# A minibinder against translation initiation factor 5A

The starting design was a 63-residue minibinder that lay along an exposed strand of translation initiation factor 5A from the DPANN group of archaea. All structures and binding effects described here were computed, and none were measured.

Target sequence: MEVERKELKELKPGKLVVIDGEPCRVVDISISKPGKHGEAKARVSAVSLFSGKKKNILGPGDMRVDVPILIRKTAQVIALMGDRAQLMDMESYETYEEDIPEDMKGKLEAGQEVEVWEILGRRLISRVR

Starting design: MDLSSIKKDENGWKYTFYFYSEKYNQLIKITLRAPTLEELIDLYFEYYYYIKENFGEFEIFSE

Computed backbone of the complex, before any changes:
């Protein structure tokens, strides 16, 4: 599983960060510039891409955090099976099943091409192409 | 920037603002603090232009 090390203060709204082993999207940021006698502090809240739960990181602005490496692939929807979809990777032609994210339910049809994110060893359908 | 929403306390200058991201269907909150007003305003515009570049058109609310 691939990550980059970055400083907490480098996180911006919409960026991804690993919290408790899950990739999360930053939605709340509190950043302080240091004063004469203080050190920079940052608080970041992010929502897990998989569980939807909100999680927090608090610490010095220069604290190191993991930013996940995102790989984007194209897949074709082969079949819809309730809350899951059968997909085919358009490069490797590997087929696999994946959960349909809540925000994608009702939006997929067999034959469509979708963008699939590969992140921290997991897959996530992100959008219809 | 809503200048009337800028706060000053013993820790310096503070500004909190929000925007709704249609891209992520999420309300995004940003709180900025700096020792001087000039630094706070500079920090605000750093975030303002980042948001414009990455989220497109948006409407900012302040506390």
């Amino acid at each position: 599983m691939e990550v980059e090390r970055k400083e907490l203060k480098e996180l911006k709204p919409g960026k991804l960060v690993v919290i408790d082993g899950e990739p999360c999207r930053v939605v709340d940021i509190s950043i302080s510039k240091p004063g004469k006698h203080g050190e920079a502090k940052a608080r970041v809240s992010a929502v897990s891409l998989f569980s939807g739960k909100k999680k927090n990181i608090l610490g010095p602005g220069d604290m190191r955090v993991d930013v996940p490496i995102l790989i984007r692939k194209t897949a074709q929807v082969i079949a819809l099976m309730g809350d899951r979809a059968q997909l085919m990777d358009m490069e490797s032609y590997e087929t696999y099943e994946e959960d349909i994210p809540e925000d994608m339910k009702g939006k997929l049809e067999a034959g469509q091409e979708v963008e699939v994110w590969e992140i921290l060893g997991r897959r996530l359908i992100s959008r219809v192409r | 920037m809503d200048l009337s929403s800028i706060k000053k306390d013993e820790n310096g200058w503070k500004y909190t603002f929000y925007f709704y991201s249609e891209k992520y269907n999420q309300l995004i909150k940003i709180t900025l603090r700096a020792p001087t007003l000039e630094e706070l305003i500079d920090l605000y515009f750093e975030y303002y232009y980042y948001i414009k570049e990455n989220f497109g058109e948006f409407e900012i609310f302040s506390e």

The binder's second strand paired with the target through backbone hydrogen bonds, from binder Lys29, Thr31 and Arg33 to target Val27, Ile29, Ile31 and Lys33. Beside this seam, binder Ile28, Ile30, Tyr47, Tyr50 and Phe55 gathered around Pro13 in a target loop. Each trial changed the working design, meaning the best design up to that point.

## 1. Y47F

With Y47F, predicted binding went down sharply. Tyr47, on the binder's helix, had rested against target Lys12 and Pro13. Phenylalanine, which lacks only the hydroxyl, kept those contacts and added target Ile29 and Ile31. However, binder Tyr50 lost its hydrogen bond to the Pro13 backbone and its contact with target Lys15, and binder Gln26 left target Val27. These losses may have outweighed the new hydrophobic packing.

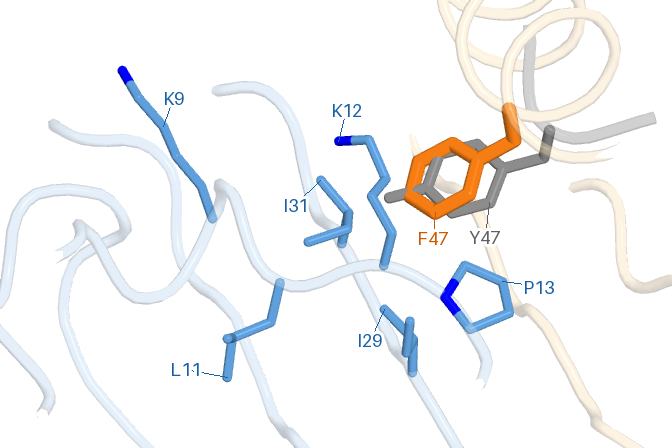
Y47F, with the old side chain in gray, the new one in orange, and target residues including Lys12, Pro13, Ile29 and Ile31 in blue. Each close-up shows one of several predicted models, with close polar atoms joined by dashes; a bond that most other predictions lack is treated as absent in the text.

## 2. Y24D/Y50T

In silico, Y24D/Y50T greatly lowered affinity for the target. Binder Tyr24 had packed against and hydrogen-bonded to target Arg25, while binder Tyr50 held the loop around Pro13. The variant could not be placed reliably on the target. Short polar side chains probably could not replace the rings, though the two effects cannot be separated.

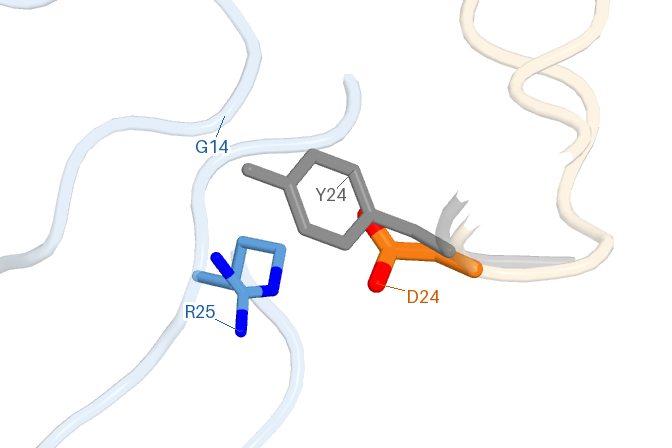
Y24D laid onto the earlier design's pose, beside target Gly14 and Arg25.

## 3. I30Y/R33Y

Under I30Y/R33Y, modelled binding was far worse. Binder Ile30 had touched target Pro13, and binder Arg33 had lain against target Ser32. Two bulky rings may have crowded the paired strands, but no dependable bound structure emerged to check this.

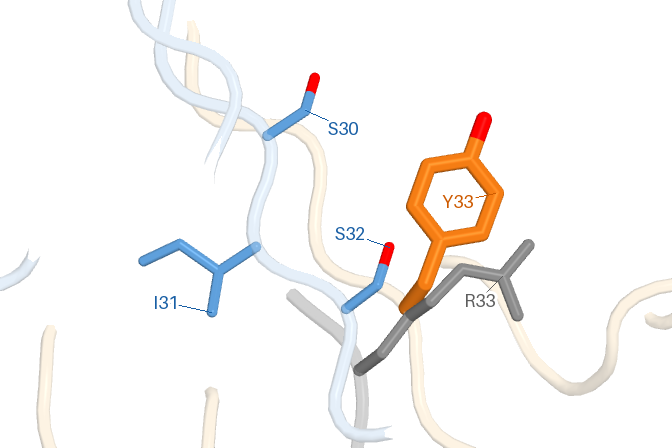
R33Y with target Ser30, Ile31 and Ser32.

## 4. L43Q/Y50V

L43Q/Y50V severely weakened predicted binding and left the binder's placement uncertain. Binder Leu43 had leaned on target Lys33, and glutamine made that helix position polar. Valine at binder position 50 has no hydroxyl to offer the Pro13 backbone and is also less suited to a helix. Either substitution could have been responsible.

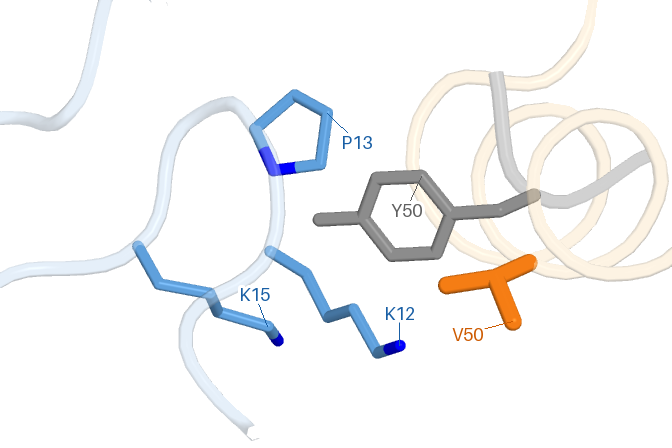
Y50V with target Lys12, Pro13 and Lys15.

## 5. K29R/L43W

With K29R/L43W, computed binding went up, and this became the working design. Binder Arg29 preserved the backbone pairing and added a salt bridge to target Asp28. Binder Trp43 reached target Ile31 as well as Lys33, its broad ring plausibly covering more nonpolar surface than leucine had. Elsewhere, binder Phe55 picked up target Gly14, while binder Glu46 lost its salt bridge to target Lys12. This trial alone could not apportion the gain between the substitutions.

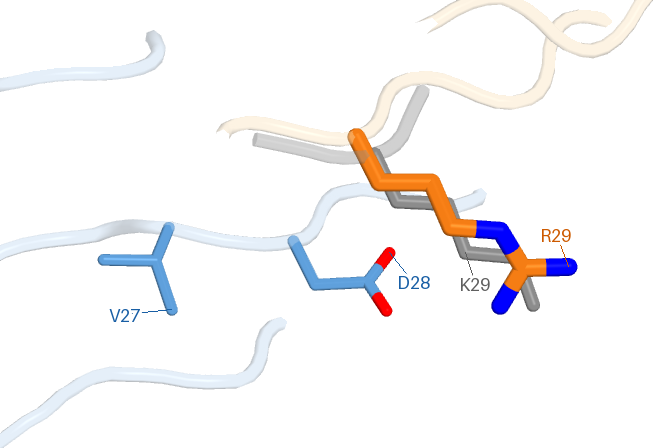
K29R with target Val27 and Asp28.

## 6. I30Q/R33H

I30Q/R33H was expected to lower affinity by a wide margin. The binder took a different pose: its Gln30 hydrogen-bonded to target Asn56, and its His33 paired with the backbone of target Leu58 and touched Met63. A polar side chain at position 30 may have made the original site at Pro13 less attractive, although that substitution was not tested alone.

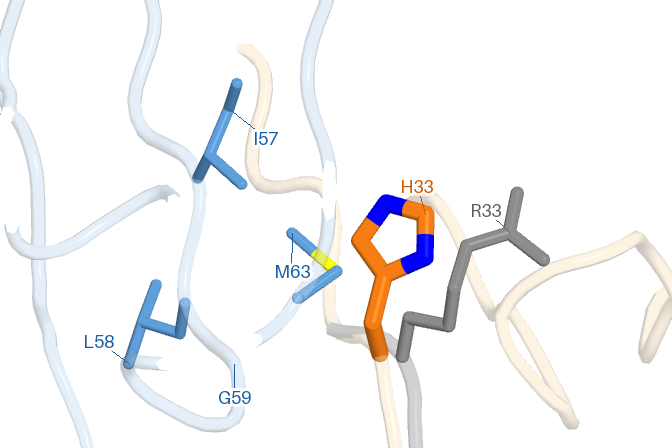
R33H with the old binder laid onto the new pose, near target Ile57, Leu58, Gly59 and Met63.

## 7. Y24W/E46R

Under Y24W/E46R, predicted binding was much worse. Binder Trp24 still covered target Gly14 and Arg25 but lacked tyrosine's hydrogen bond to Arg25. Binder Glu46 had no stable partner by this stage, and arginine there brought a positive charge close to target Lys33. Packing from the helix onto target Pro13 and Gly14 also thinned. The missing bond and the charge repulsion are both plausible causes.

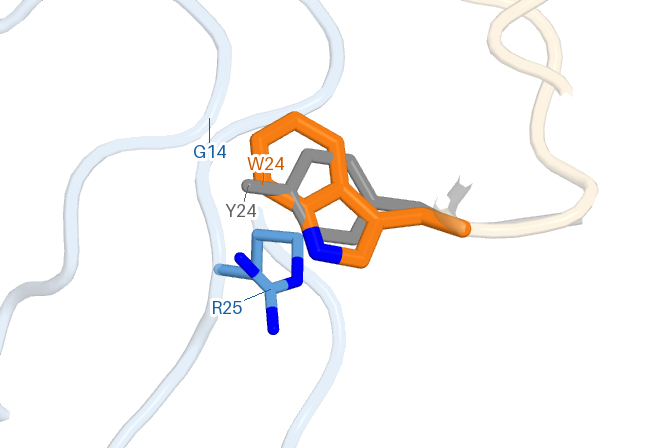
Y24W with target Gly14 and Arg25.

## 8. Y24I

Y24I weakened modelled binding. Isoleucine still touched target Arg25, but gave up the hydrogen bond and the contact with target Gly14. Binder Phe55 also came away from target Pro13 and Gly14. Together with the previous trial, this suggests that tyrosine suits this binder loop because it supplies both a flat ring and a hydroxyl.

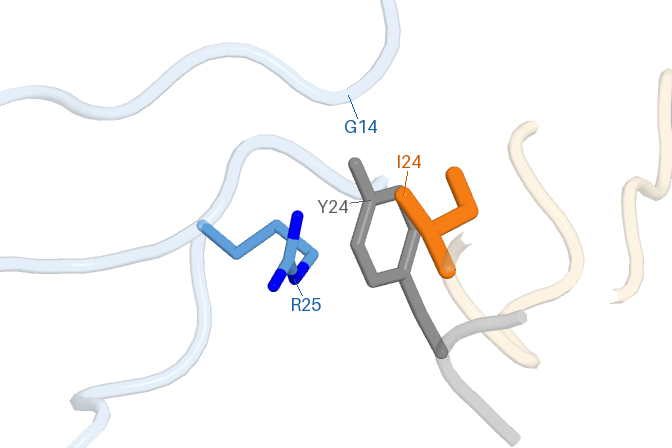
Y24I with target Gly14 and Arg25.

## 9. I28M

With I28M, predicted binding went up, and the substitution joined K29R/L43W in the working design. Methionine touched target Pro13 and Val27, just as isoleucine had. Around it, binder Phe19 came onto Pro13, while binder Tyr50 stopped packing there and binder Phe55 left target Gly14. The flexible, unbranched chain may have let this hydrophobic cluster settle more comfortably, though the contacts alone show no obvious advantage.

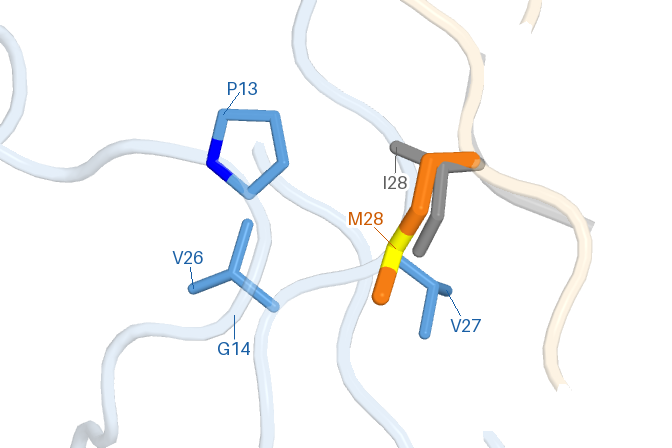
I28M with target Pro13, Gly14, Val26 and Val27.

## 10. L32A

In silico, L32A lowered affinity steeply. Both leucine and alanine only grazed target Ile31, so the interface contacts do not explain the drop. Leu32 may instead support the binder's own fold, holding the second strand in position for pairing.

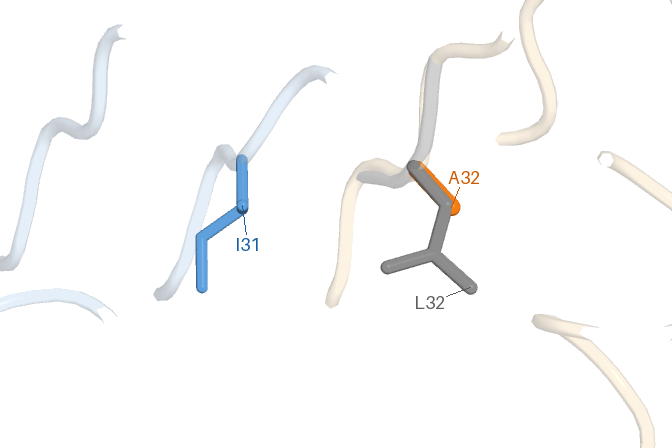
L32A with target Ile31.

## 11. Q26E

Under Q26E, computed binding was essentially unaffected, and the working design kept Gln26. Glutamate lay against target Val27 as glutamine had. The two are similar in shape, and the added charge formed no salt bridge with the target.

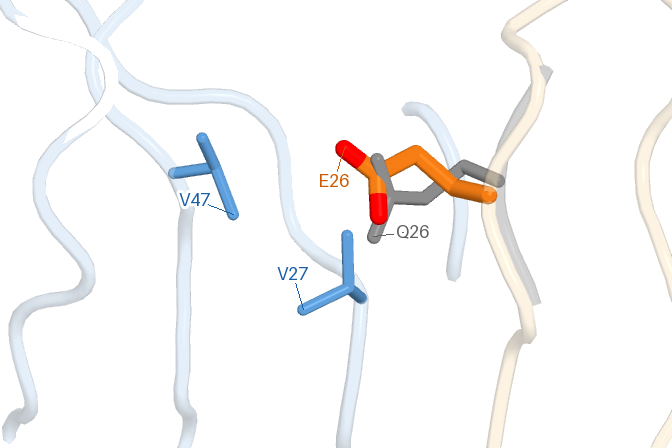
Q26E with target Val27 and Val47.

## 12. L32F

L32F was predicted to weaken binding. Phenylalanine still made only glancing contact with target Ile31, and a renewed contact between binder Tyr47 and target Lys12 does not account for a loss. Since both a smaller and a larger side chain did worse, leucine probably fits the available space within the binder.

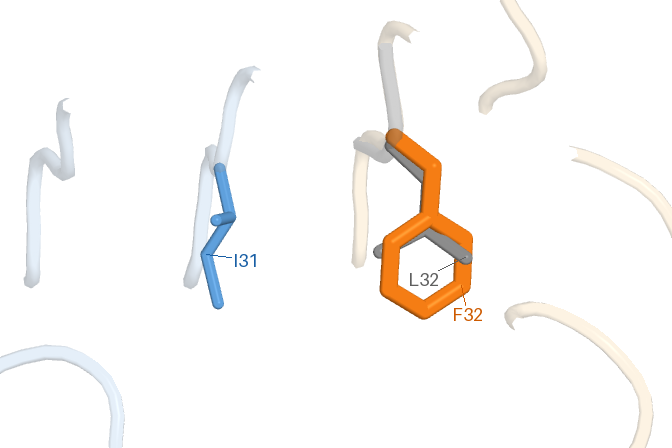
L32F with target Ile31.

## 13. R29L

With R29L, modelled binding stayed roughly level, and the substitution was not kept. Leucine maintained the backbone hydrogen bonds to target Val27 and Ile29 and the packing against Asp28. Binder Arg29 no longer showed its salt bridge in the working design, which may explain why its charge was dispensable. Binder Phe19 and Tyr24 lost touch with target Pro13 and Gly14, respectively, at no evident cost.

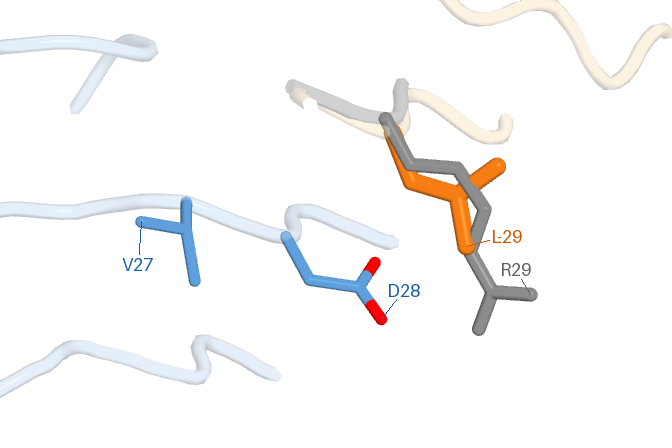
R29L with target Val27 and Asp28.

## 14. R33Q

In silico, R33Q hardly altered affinity, so Arg33 stayed in the binder. Glutamine made the same backbone bonds to target Ile31 and Lys33 and the same contact with Ser32. This tolerance points toward the loss of binder Ile30 as the problem in trials 3 and 6, although tyrosine or histidine at position 33 could have done harm of their own.

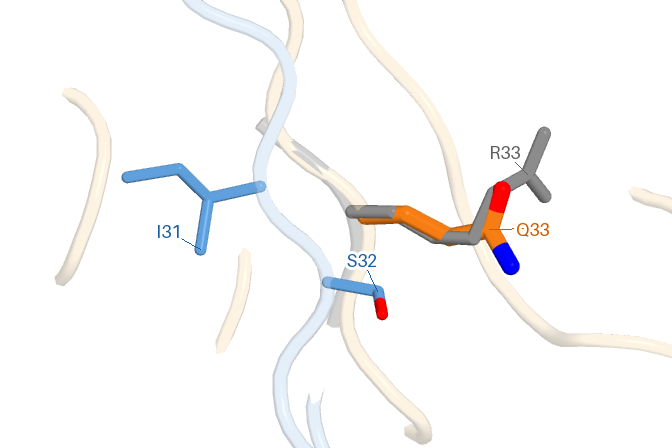
R33Q with target Ile31 and Ser32.

## 15. R29V

Under R29V, predicted binding was about the same, and the working design again stood. Valine, which suits strands, retained the pairing with target Val27 and Ile29 and the contact with Asp28. The indifference of this position suggests that L43W supplied the gain in trial 5, but that substitution was never tried alone.

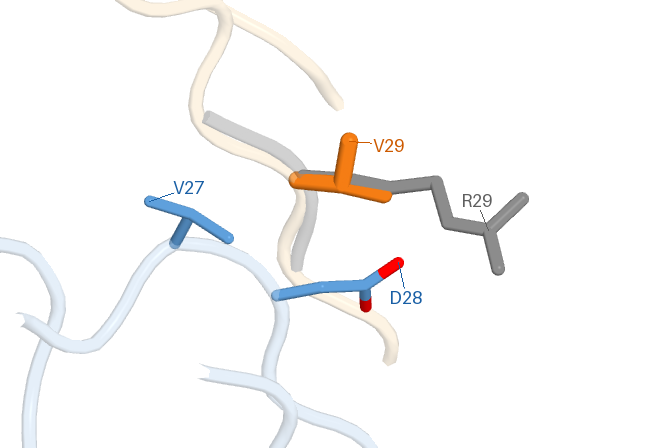
R29V with target Val27 and Asp28.

## 16. F55I

F55I weakened computed binding. Isoleucine still met target Pro13, while binder Tyr47 and Tyr50 gained packing against target Lys12 and Pro13, respectively. These contacts do not explain the decline. One possibility is that a flat aromatic face fits against proline's ring better than a branched chain does.

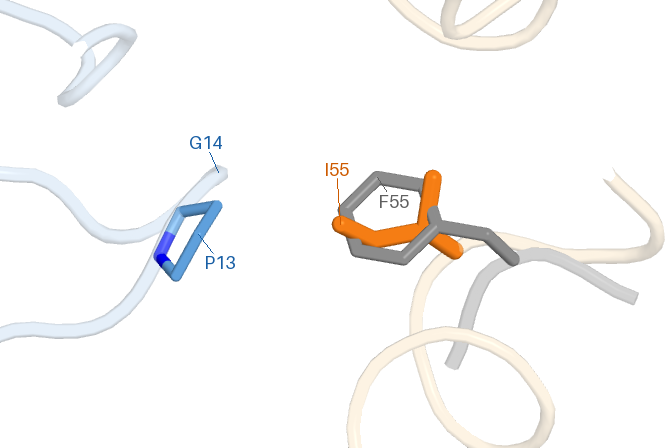
F55I with target Pro13 and Gly14.

## The final design

The best design, reached in trial 9, carried I28M/K29R/L43W and was predicted to bind far better than the starting design, with a confidently modelled interface.

Final sequence: MDLSSIKKDENGWKYTFYFYSEKYNQLMRITLRAPTLEELIDWYFEYYYYIKENFGEFEIFSE

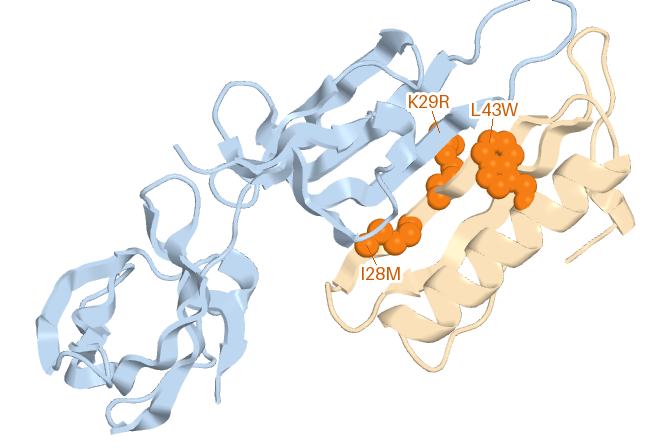
The final complex, with the target in pale blue, the binder in pale orange, and the side chains changed by I28M/K29R/L43W as orange spheres.

## What this target wants from a binder

The predictions favor a strand that pairs with the target from Val27 to Lys33. Binder positions 29, 31 and 33 make these bonds through the backbone, and there was some freedom in the side chains: arginine, leucine or valine served at 29, and arginine or glutamine at 33. Position 32 did best with leucine, despite scarcely meeting the target.

They also favor a hydrophobic cluster around target Pro13, built from binder Phe19, Met28, Ile30 and Phe55. Methionine at 28 and phenylalanine at 55 each outperformed isoleucine. At the cluster's edges, binder Tyr24 and Tyr50 combine ring packing with hydrogen bonds to target Arg25 and the Pro13 backbone, respectively. A large aromatic at binder position 43 probably helps by covering target Ile31 to Lys33.

The models argue against replacing binder Tyr24 or removing the hydroxyl of binder Tyr47, even though Tyr47 was not among the final interface contacts. On the less direct evidence of paired substitutions, they also discourage polar or bulky residues at binder position 30, small ones at 50, and a positive charge at 46 near target Lys33.